# Nanobody mutations against polyketide cyclase/dehydrase

The target was a polyketide cyclase/dehydrase.

Target sequence: MPTVSRTFIVSAARTSVVDYLKDFGNAEEWEPGTRACHRLDDGPIDVGSRWHNTSKLLGISTELVYELTQLDLDRLQFVGHNDTATSTDTLTFRDSPDGTEITYTADIVFHGAAKLADLPARLLFEKVGSEIVTNLTNILR

Starting nanobody, numbered sequentially along the chain: DVQLVESGGGLVQPGGSLRLSCAASESIAGIGLLAWYRQGPGEQRELVAVIDFADIANYADSVKGRFTISRDNAKNMVYLLMSNLRPEDTAVYYCNRLFGKPWGQGTQVTVSS

Folding the sequences together gives this model.
């Protein structure tokens, strides 16, 4: 089961960081390979909000439905699911003298025969994690 | 879209060996995960082997120790070396990106008892 974790500081204030990241549609801007991420419901973003995510990363194409499962001032959690995999993306936030400290953690569980990808996917997801740090640091100033 | 064309199948006796090839129409160097699948008579297509961009591989239990997946980025080729073949390995074999579409024509492997 691949797990990726990164802790880094962005210049933006914590409330701005949370407001940007709670809208998972913004993953088109910060998550490498996200081609489209469209909201499936209306109204204010809250626990239970869902997005259809289409990704193409290093030749891998996948579609997941993500749901916002935790929304707090210091924590966001999204769970994405399809027949092939479940992704649990957790972001935590702390105030820092230089802005906001973010810890991004992604746990990916491949289902059934797709578990054969666990070992080969590890380096790919480490690369993705590093690119996320770069992108969010540039966006959230 | 990259096109992937399988070849190297044939008729072989039990215990024999074959090397399947998969030629790509474009560079595979940027493809993170490549795979071989197979579909036996009346069966669903099953994932047999996966290889990443750093040559880390994994295999279905039914073929582990007998099959080897490899990639040659310079030649845009993916290979499946099959050894100690058994009648139950009889199938059409397909090469693709992991979870990719569409499927090629495949290459038939027949292991006669």
């Amino acid at each position: 089961m691949p797990t990726v974790s990164r802790t880094f500081i962005v210049s933006a204030a914590r409330t701005s960081v949370v407001d940007y990241l709670k809208d998972f549609g913004n993953a088109e801007e910060w998550e490498p390979g996200t081609r489209a991420c469209h909201r499936l419901d209306d109204g204010p973003i809250d626990v239970g909000s869902r997005w259809h995510n289409t990704s193409k990363l290093l030749g891998i194409s996948t579609e997941l439905v993500y749901e916002l499962t935790q929304l707090d001032l210091d924590r966001l959690q999204f769970v994405g699911h399809n027949d092939t995999a479940t992704s649990t993306d957790t972001l935590t936030f702390r105030d820092s003298p230089d802005g906001t400290e973010i810890t991004y953690t992604a746990d990916i569980v491949f289902h059934g025969a797709a578990k054969l990808a666990d070992l080969p996917a590890r380096l790919l997801f480490e690369k993705v994690g590093s690119e996320i740090v770069t992108n969010l640091t540039n966006i959230l100033r | 879209d990259v096109q992937l064309v399988e070849s190297g199948g044939g008729l072989v006796q039990p215990g024999g060996s074959l090397r399947l090839s998969c030629a790509a129409s474009e560079s595979i160097a940027g493809i993170g995960l490549l795979a071989w699948y197979r579909q036996g008579p009346g069966e669903q297509r099953e994932l047999v082997a996966v290889i990443d961009f750093a040559d880390i591989a994994n295999y279905a239990d039914s073929v582990k120790g007998r099959f080897t997946i490899s990639r040659d980025n310079a030649k845009n080729m993916v290979y499946l070396l099959m050894s100690n073949l058994r009648p139950e390995d009889t199938a059409v074999y397909y090469c693709n990106r992991l979870f990719g579409k569409p499927w090629g024509q495949g290459t038939q492997v027949t292991v006669s008892s």

All structures and effects on binding described here were computed, and none was tested experimentally.

## Round 1: Ala54→Asn + Leu98→Gly

With Ala54→Asn + Leu98→Gly, predicted binding weakened relative to the starting design. Both binder positions had been at the margin of the interface: Ala54 in CDR2 grazed target Leu123, and Leu98 in CDR3 made only faint contact with target Ile60 and Ala117.

The variant could not be placed reliably on the target, and such minor contacts did not explain why. Glycine may have loosened CDR3, or the polar asparagine may have suited its leucine neighbor poorly. Neither mutation was kept.

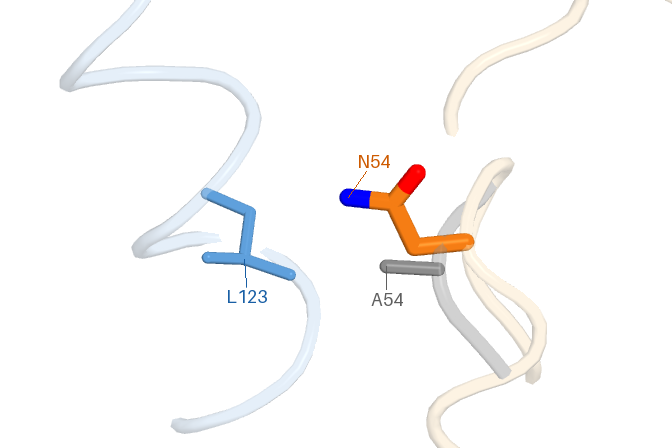
Ala54→Asn is shown beside target Leu123, with the old side chain in gray, the new one in orange and the target in blue. Dashes in these pictures mark polar contacts in a single prediction; the text counts only contacts that most of the models share.

## Round 2: Phe53→Leu + Phe99→Gln

Given Phe53→Leu + Phe99→Gln, the nanobody was predicted to bind worse than the starting design. Binder Phe53 in CDR2 had rested on Leu123 and Leu124 in a target helix, while Phe99 in CDR3 had packed against target Thr84, Phe110 and Ala114.

No dependable model of the complex emerged. The mutations removed aromatic rings from largely nonpolar patches, leaving a smaller side chain at one and a polar amide at the other. Either could have been responsible, and both were discarded.

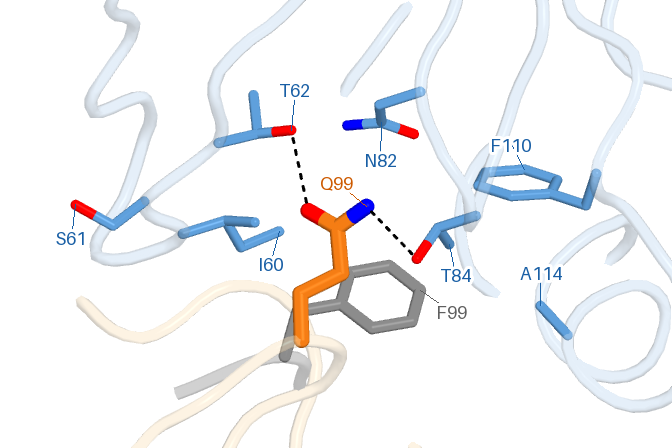
Phe99→Gln is shown with target Ile60, Ser61, Thr62, Asn82, Thr84, Phe110 and Ala114.

## Round 3: Phe99→Pro

Phe99→Pro made predicted binding weaker than that of the starting design. The variant's position on the target was uncertain, so no new contacts could be assigned. Proline is largely nonpolar, but its compact ring probably could not span target Thr84, Phe110 and Ala114 as phenylalanine had. It also restricts the backbone and may have reshaped CDR3. The binder kept Phe99.

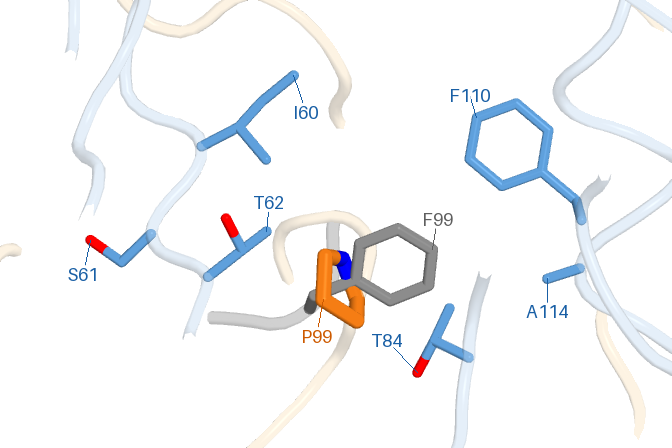
Phe99→Pro is shown with target Ile60, Ser61, Thr62, Thr84, Phe110 and Ala114.

## Round 4: Phe99→His

For Phe99→His, computed binding again fell below that of the starting design, and the modeling gave no trustworthy arrangement of the two proteins. Histidine preserved a flat aromatic ring, though a smaller and more polar one. Together with the glutamine and proline variants, this suggested that the patch around target Phe110 favored a side chain that was both large and hydrophobic. The mutation was rejected.

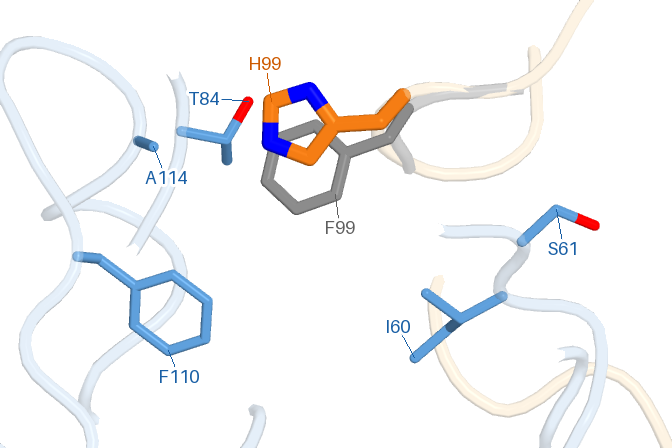
Phe99→His, laid onto the earlier design's pose, is shown with target Ile60, Ser61, Thr84, Phe110 and Ala114.

## Round 5: Phe53→Trp

A nanobody carrying Phe53→Trp was expected to bind worse than the starting design. Phenylalanine had packed against target Leu123 and Leu124, whereas the tryptophan variant had no well-defined bound position. Aromatic character alone was evidently not enough: the larger indole may have fitted the helix surface poorly or disturbed CDR2. The starting nanobody remained the best design so far.

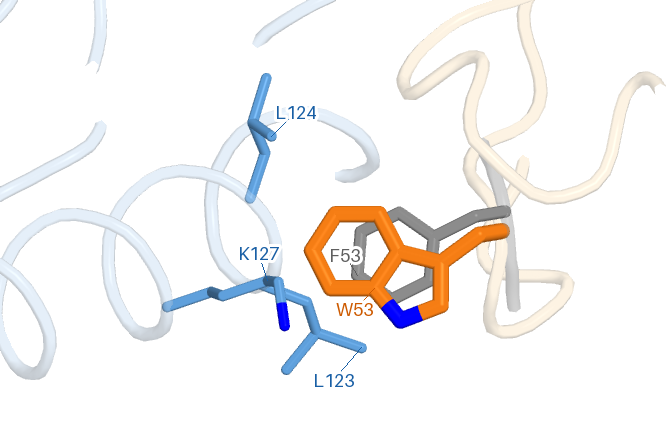
Phe53→Trp is shown with target Leu123, Leu124 and Lys127.

## Round 6: Asn58→Ser + Gly100→Gln

Asn58→Ser + Gly100→Gln made predicted binding much stronger than that of the starting design. In CDR2, binder Asn58 had hydrogen-bonded to the backbone of target Leu116 and packed against Leu116 and Pro120. The shorter serine kept the hydrogen bond and the Pro120 contact. In CDR3, Gly100 had made no consistent contact, whereas glutamine lay against target Ile60 and Ser61 and hydrogen-bonded to the Ser61 backbone.

Elsewhere, binder Leu33 gained contact with target Leu124 and binder Phe99 with target Ala117, while binder Ile56 lost contact with target Pro120. The new attachment to the target strand was a plausible source of the gain, although serine may also have helped. Both mutations were carried forward.

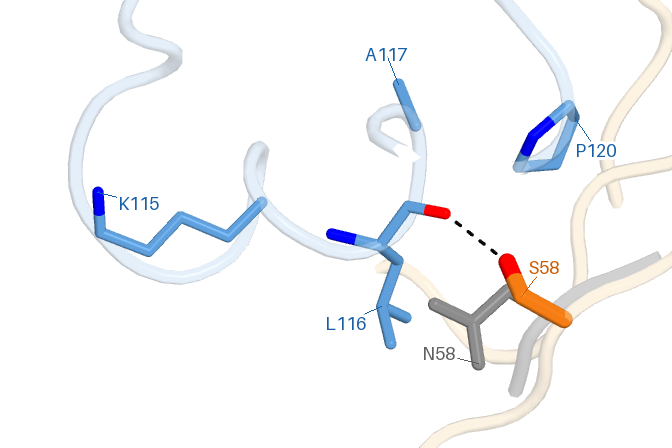
Asn58→Ser is shown with target Lys115, Leu116, Ala117 and Pro120.

## Round 7: Asp52→Ser + Gln100→Gly

With Asp52→Ser + Gln100→Gly, modeled binding weakened relative to the best design so far, from round 6. Serine at CDR2 position 52 packed against target Pro120, as aspartate had. Returning position 100 to glycine removed the packing and hydrogen bond with target Ser61 and left only a glancing contact with Ile60.

Binder Phe53 also lost contact with target Leu58, and binder Phe99 with target Ala117. Binder Arg97 gained packing against target Gly59 and no longer sat near the like charge of target Lys56, but this apparently did not compensate. The result was consistent with a useful role for Gln100, although an effect of Asp52→Ser could not be excluded. Neither mutation was retained.

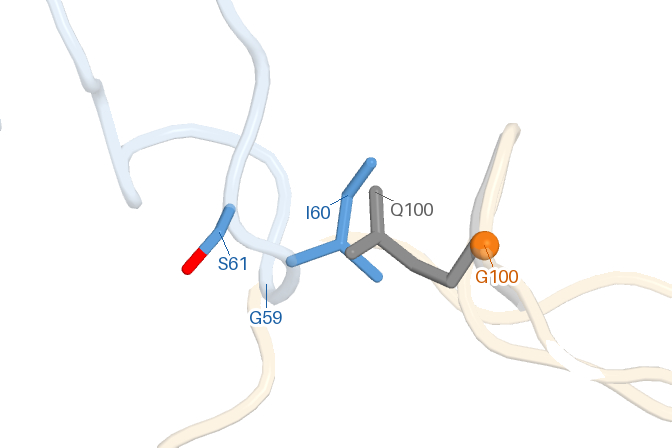
Gln100→Gly is shown with target Gly59, Ile60 and Ser61.

## Round 8: Val50→Ile + Arg97→Lys

Given Val50→Ile + Arg97→Lys, the nanobody was predicted to bind better than the round 6 design. Binder Val50 in CDR2 had packed against target Leu116 and Pro120. Isoleucine, larger by a methylene group, kept these contacts and also reached Ala117.

In CDR3, Arg97 had hydrogen-bonded to the backbone of target Gly59 but lay close to the positively charged target Lys56. Lysine preserved the hydrogen bond and, though also positive, did not show that close approach. Fuller packing, reduced repulsion or both could have accounted for the gain. This variant became the best design so far.

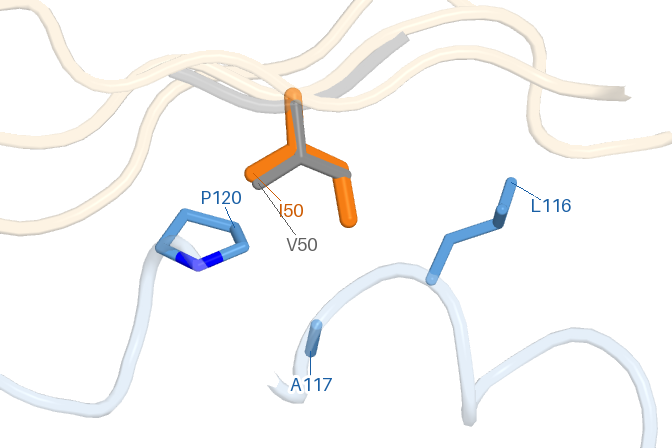
Val50→Ile is shown with target Leu116, Ala117 and Pro120.

## Round 9: Gln100→Tyr

Gln100→Tyr made predicted binding much weaker than that of the round 8 design. Glutamine had packed against target Ile60 and Ser61 and hydrogen-bonded to the Ser61 backbone, but tyrosine formed no lasting contact with the target.

The loss extended along CDR3: binder Lys97 gave up its hydrogen bond to target Gly59, and binder Phe99 its contact with target Ala117. A slim, flexible amide probably reached the strand backbone in a way that a rigid phenol could not, helping to seat the whole loop. Gln100 was kept.

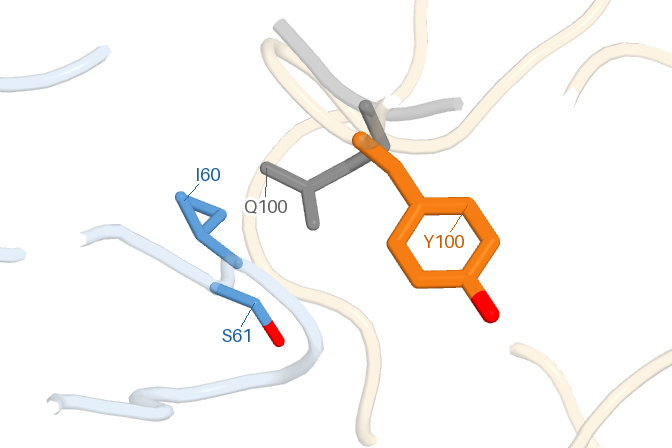
Gln100→Tyr is shown with target Ile60 and Ser61.

## Round 10: Leu33→Phe

For Leu33→Phe, computed binding dropped far below that of the round 8 design. Binder Leu33 in CDR1 had packed against target Pro120 and Ala121. Phenylalanine retained these contacts and added Ile60 and Leu124.

That local gain came with losses in CDR2, where binder Ile50 and Ser58 lost contact with target Pro120 and binder Ile56 with target Leu123. The bulkier ring may have propped the helix away from the rest of the binding surface. The mutation was not adopted.

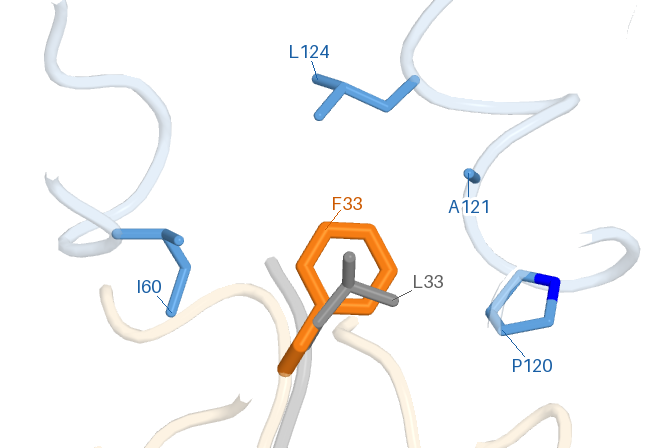
Leu33→Phe is shown with target Ile60, Pro120, Ala121 and Leu124.

## Round 11: Leu33→Tyr

A nanobody carrying Leu33→Tyr was expected to bind much worse than the round 8 design. Its placement was too uncertain to show what replaced the leucine's contacts with target Pro120 and Ala121. Tyrosine brought the bulk of phenylalanine plus a hydroxyl group into nonpolar surroundings. The results for both rings suggested that this space suited a smaller aliphatic side chain, and Leu33 stayed.

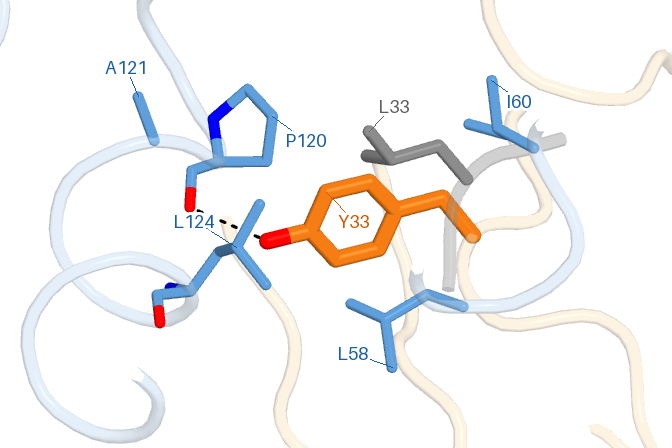
Leu33→Tyr is shown with target Leu58, Ile60, Pro120, Ala121 and Leu124.

## Round 12: Gly32→Ala

Gly32→Ala made predicted binding stronger than that of the round 8 design. Binder Gly32 in CDR1 had formed a backbone-to-backbone hydrogen bond with Leu58 in a target loop. Alanine preserved that bond, and its methyl group packed against target Leu58 and Leu124.

The methyl probably filled a small hydrophobic gap between the target's loop and helix without displacing neighboring residues. It may also have made CDR1 less flexible. The mutation was carried forward into the new best design so far.

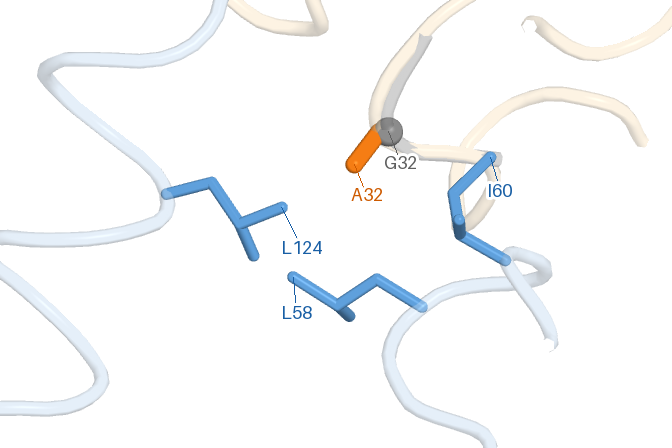
Gly32→Ala is shown with target Leu58, Ile60 and Leu124.

## Round 13: Ile56→Arg

With Ile56→Arg, modeled binding weakened sharply relative to the round 12 design. Binder Ile56 in CDR2 had lain against target Leu119 and Leu123, and the arginine variant yielded no credible bound structure. A long, charged side chain was probably a poor substitute for a branched hydrocarbon on this leucine-rich helix face. Ile56 was retained.

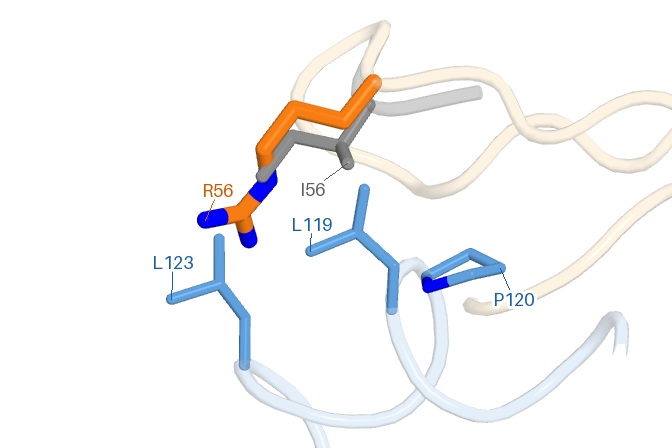
Ile56→Arg, laid onto the earlier design's pose, is shown with target Leu119, Pro120 and Leu123.

## Round 14: Phe53→Leu + Leu98→Val

Given Phe53→Leu + Leu98→Val, the nanobody was predicted to bind much worse than the round 12 design. Binder Phe53 had covered target Leu123 and Leu124, while binder Leu98 had only brushed target Ile60 and Ala117. The variant's binding orientation remained unresolved.

Loss of the ring was a plausible cause, and together with the tryptophan result it pointed to a narrow preference at position 53. However, Phe53→Leu was paired with another mutation here, as in round 2, and the β-branched valine could have altered CDR3. Both mutations were dropped.

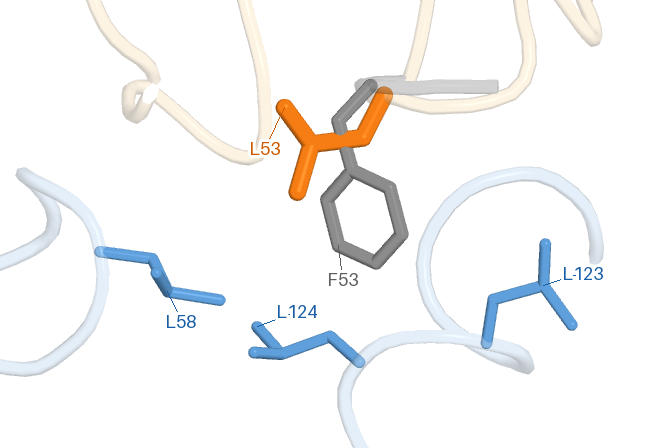
Phe53→Leu, laid onto the earlier design's pose, is shown with target Leu58, Leu123 and Leu124.

## Round 15: Ser58→His + Lys97→Arg

Ser58→His + Lys97→Arg made predicted binding much weaker than that of the round 12 design. Binder Ser58 had hydrogen-bonded to the backbone of target Leu116 and packed against Leu116 and Pro120. Binder Lys97 had both packed against target Gly59 and hydrogen-bonded to its backbone.

The variant could not be positioned with any certainty. Histidine may have been too bulky for a site that had accommodated asparagine and serine, and arginine may have restored the repulsion with target Lys56. Earlier designs had formed modeled complexes with Arg97, which cast more suspicion on histidine without isolating it. Neither mutation was kept.

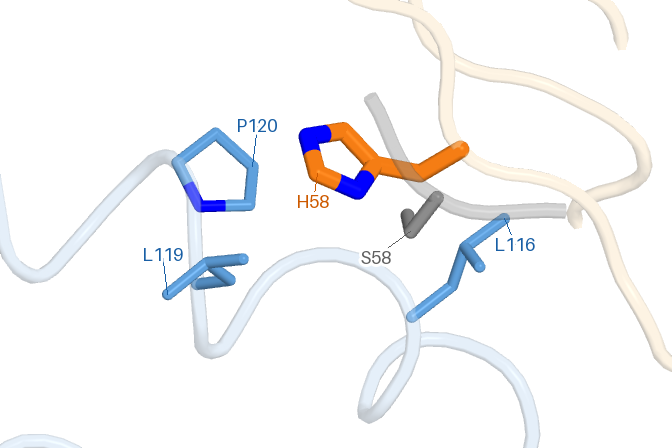
Ser58→His is shown with target Leu116, Leu119 and Pro120.

## Final design and target preferences

The best design overall came from round 12 and carried Gly32→Ala + Val50→Ile + Asn58→Ser + Arg97→Lys + Gly100→Gln. It was predicted to bind far better than the starting nanobody, and its interface was modeled with confidence.

Final sequence: DVQLVESGGGLVQPGGSLRLSCAASESIAGIALLAWYRQGPGEQRELVAIIDFADIASYADSVKGRFTISRDNAKNMVYLLMSNLRPEDTAVYYCNKLFQKPWGQGTQVTVSS

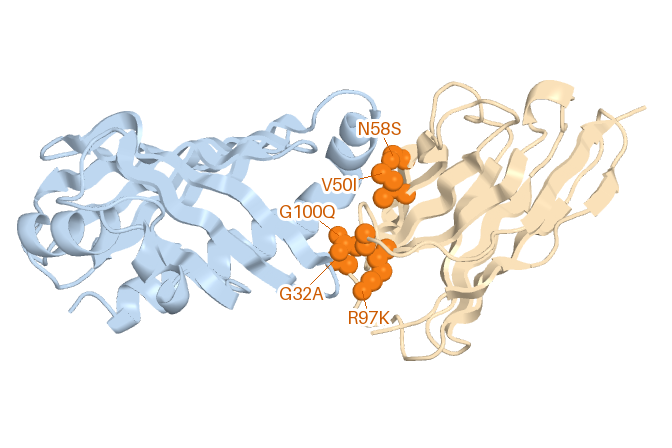
The whole final complex is shown with the target in pale blue, the binder in pale orange and the side chains that differ from the start as orange spheres.

The predictions favored closely fitted hydrophobic side chains along the target's helical surface from Leu116 to Leu124. On the binder, these were a small alanine at position 32, aliphatic residues at 33, 50 and 56, and phenylalanine at 53. Framework Leu47 and CDR2 Asp52 also contacted this surface, at target Leu116 and Pro120 respectively. The neighboring target patch of Thr84, Phe110, Ala114 and Ala117 favored the large nonpolar ring of binder Phe99.

The favored hydrogen bonds all went to the target's backbone: from the main chain of binder Ala32 to Leu58, from the small polar Ser58 to Leu116, from Lys97 to Gly59, and from the flexible amide of Gln100 to Ser61. The support for Ile50, Ser58 and Lys97 came only from paired mutations.

The predictions argued against aromatic rings at binder position 33, tryptophan at 53, arginine at 56, smaller or more polar residues at 99, and tyrosine at 100. More tentatively, they disfavored leucine at 53, histidine at 58 and positive charge close to target Lys56. Added bulk was favored where it filled a gap while leaving the surrounding interface largely intact.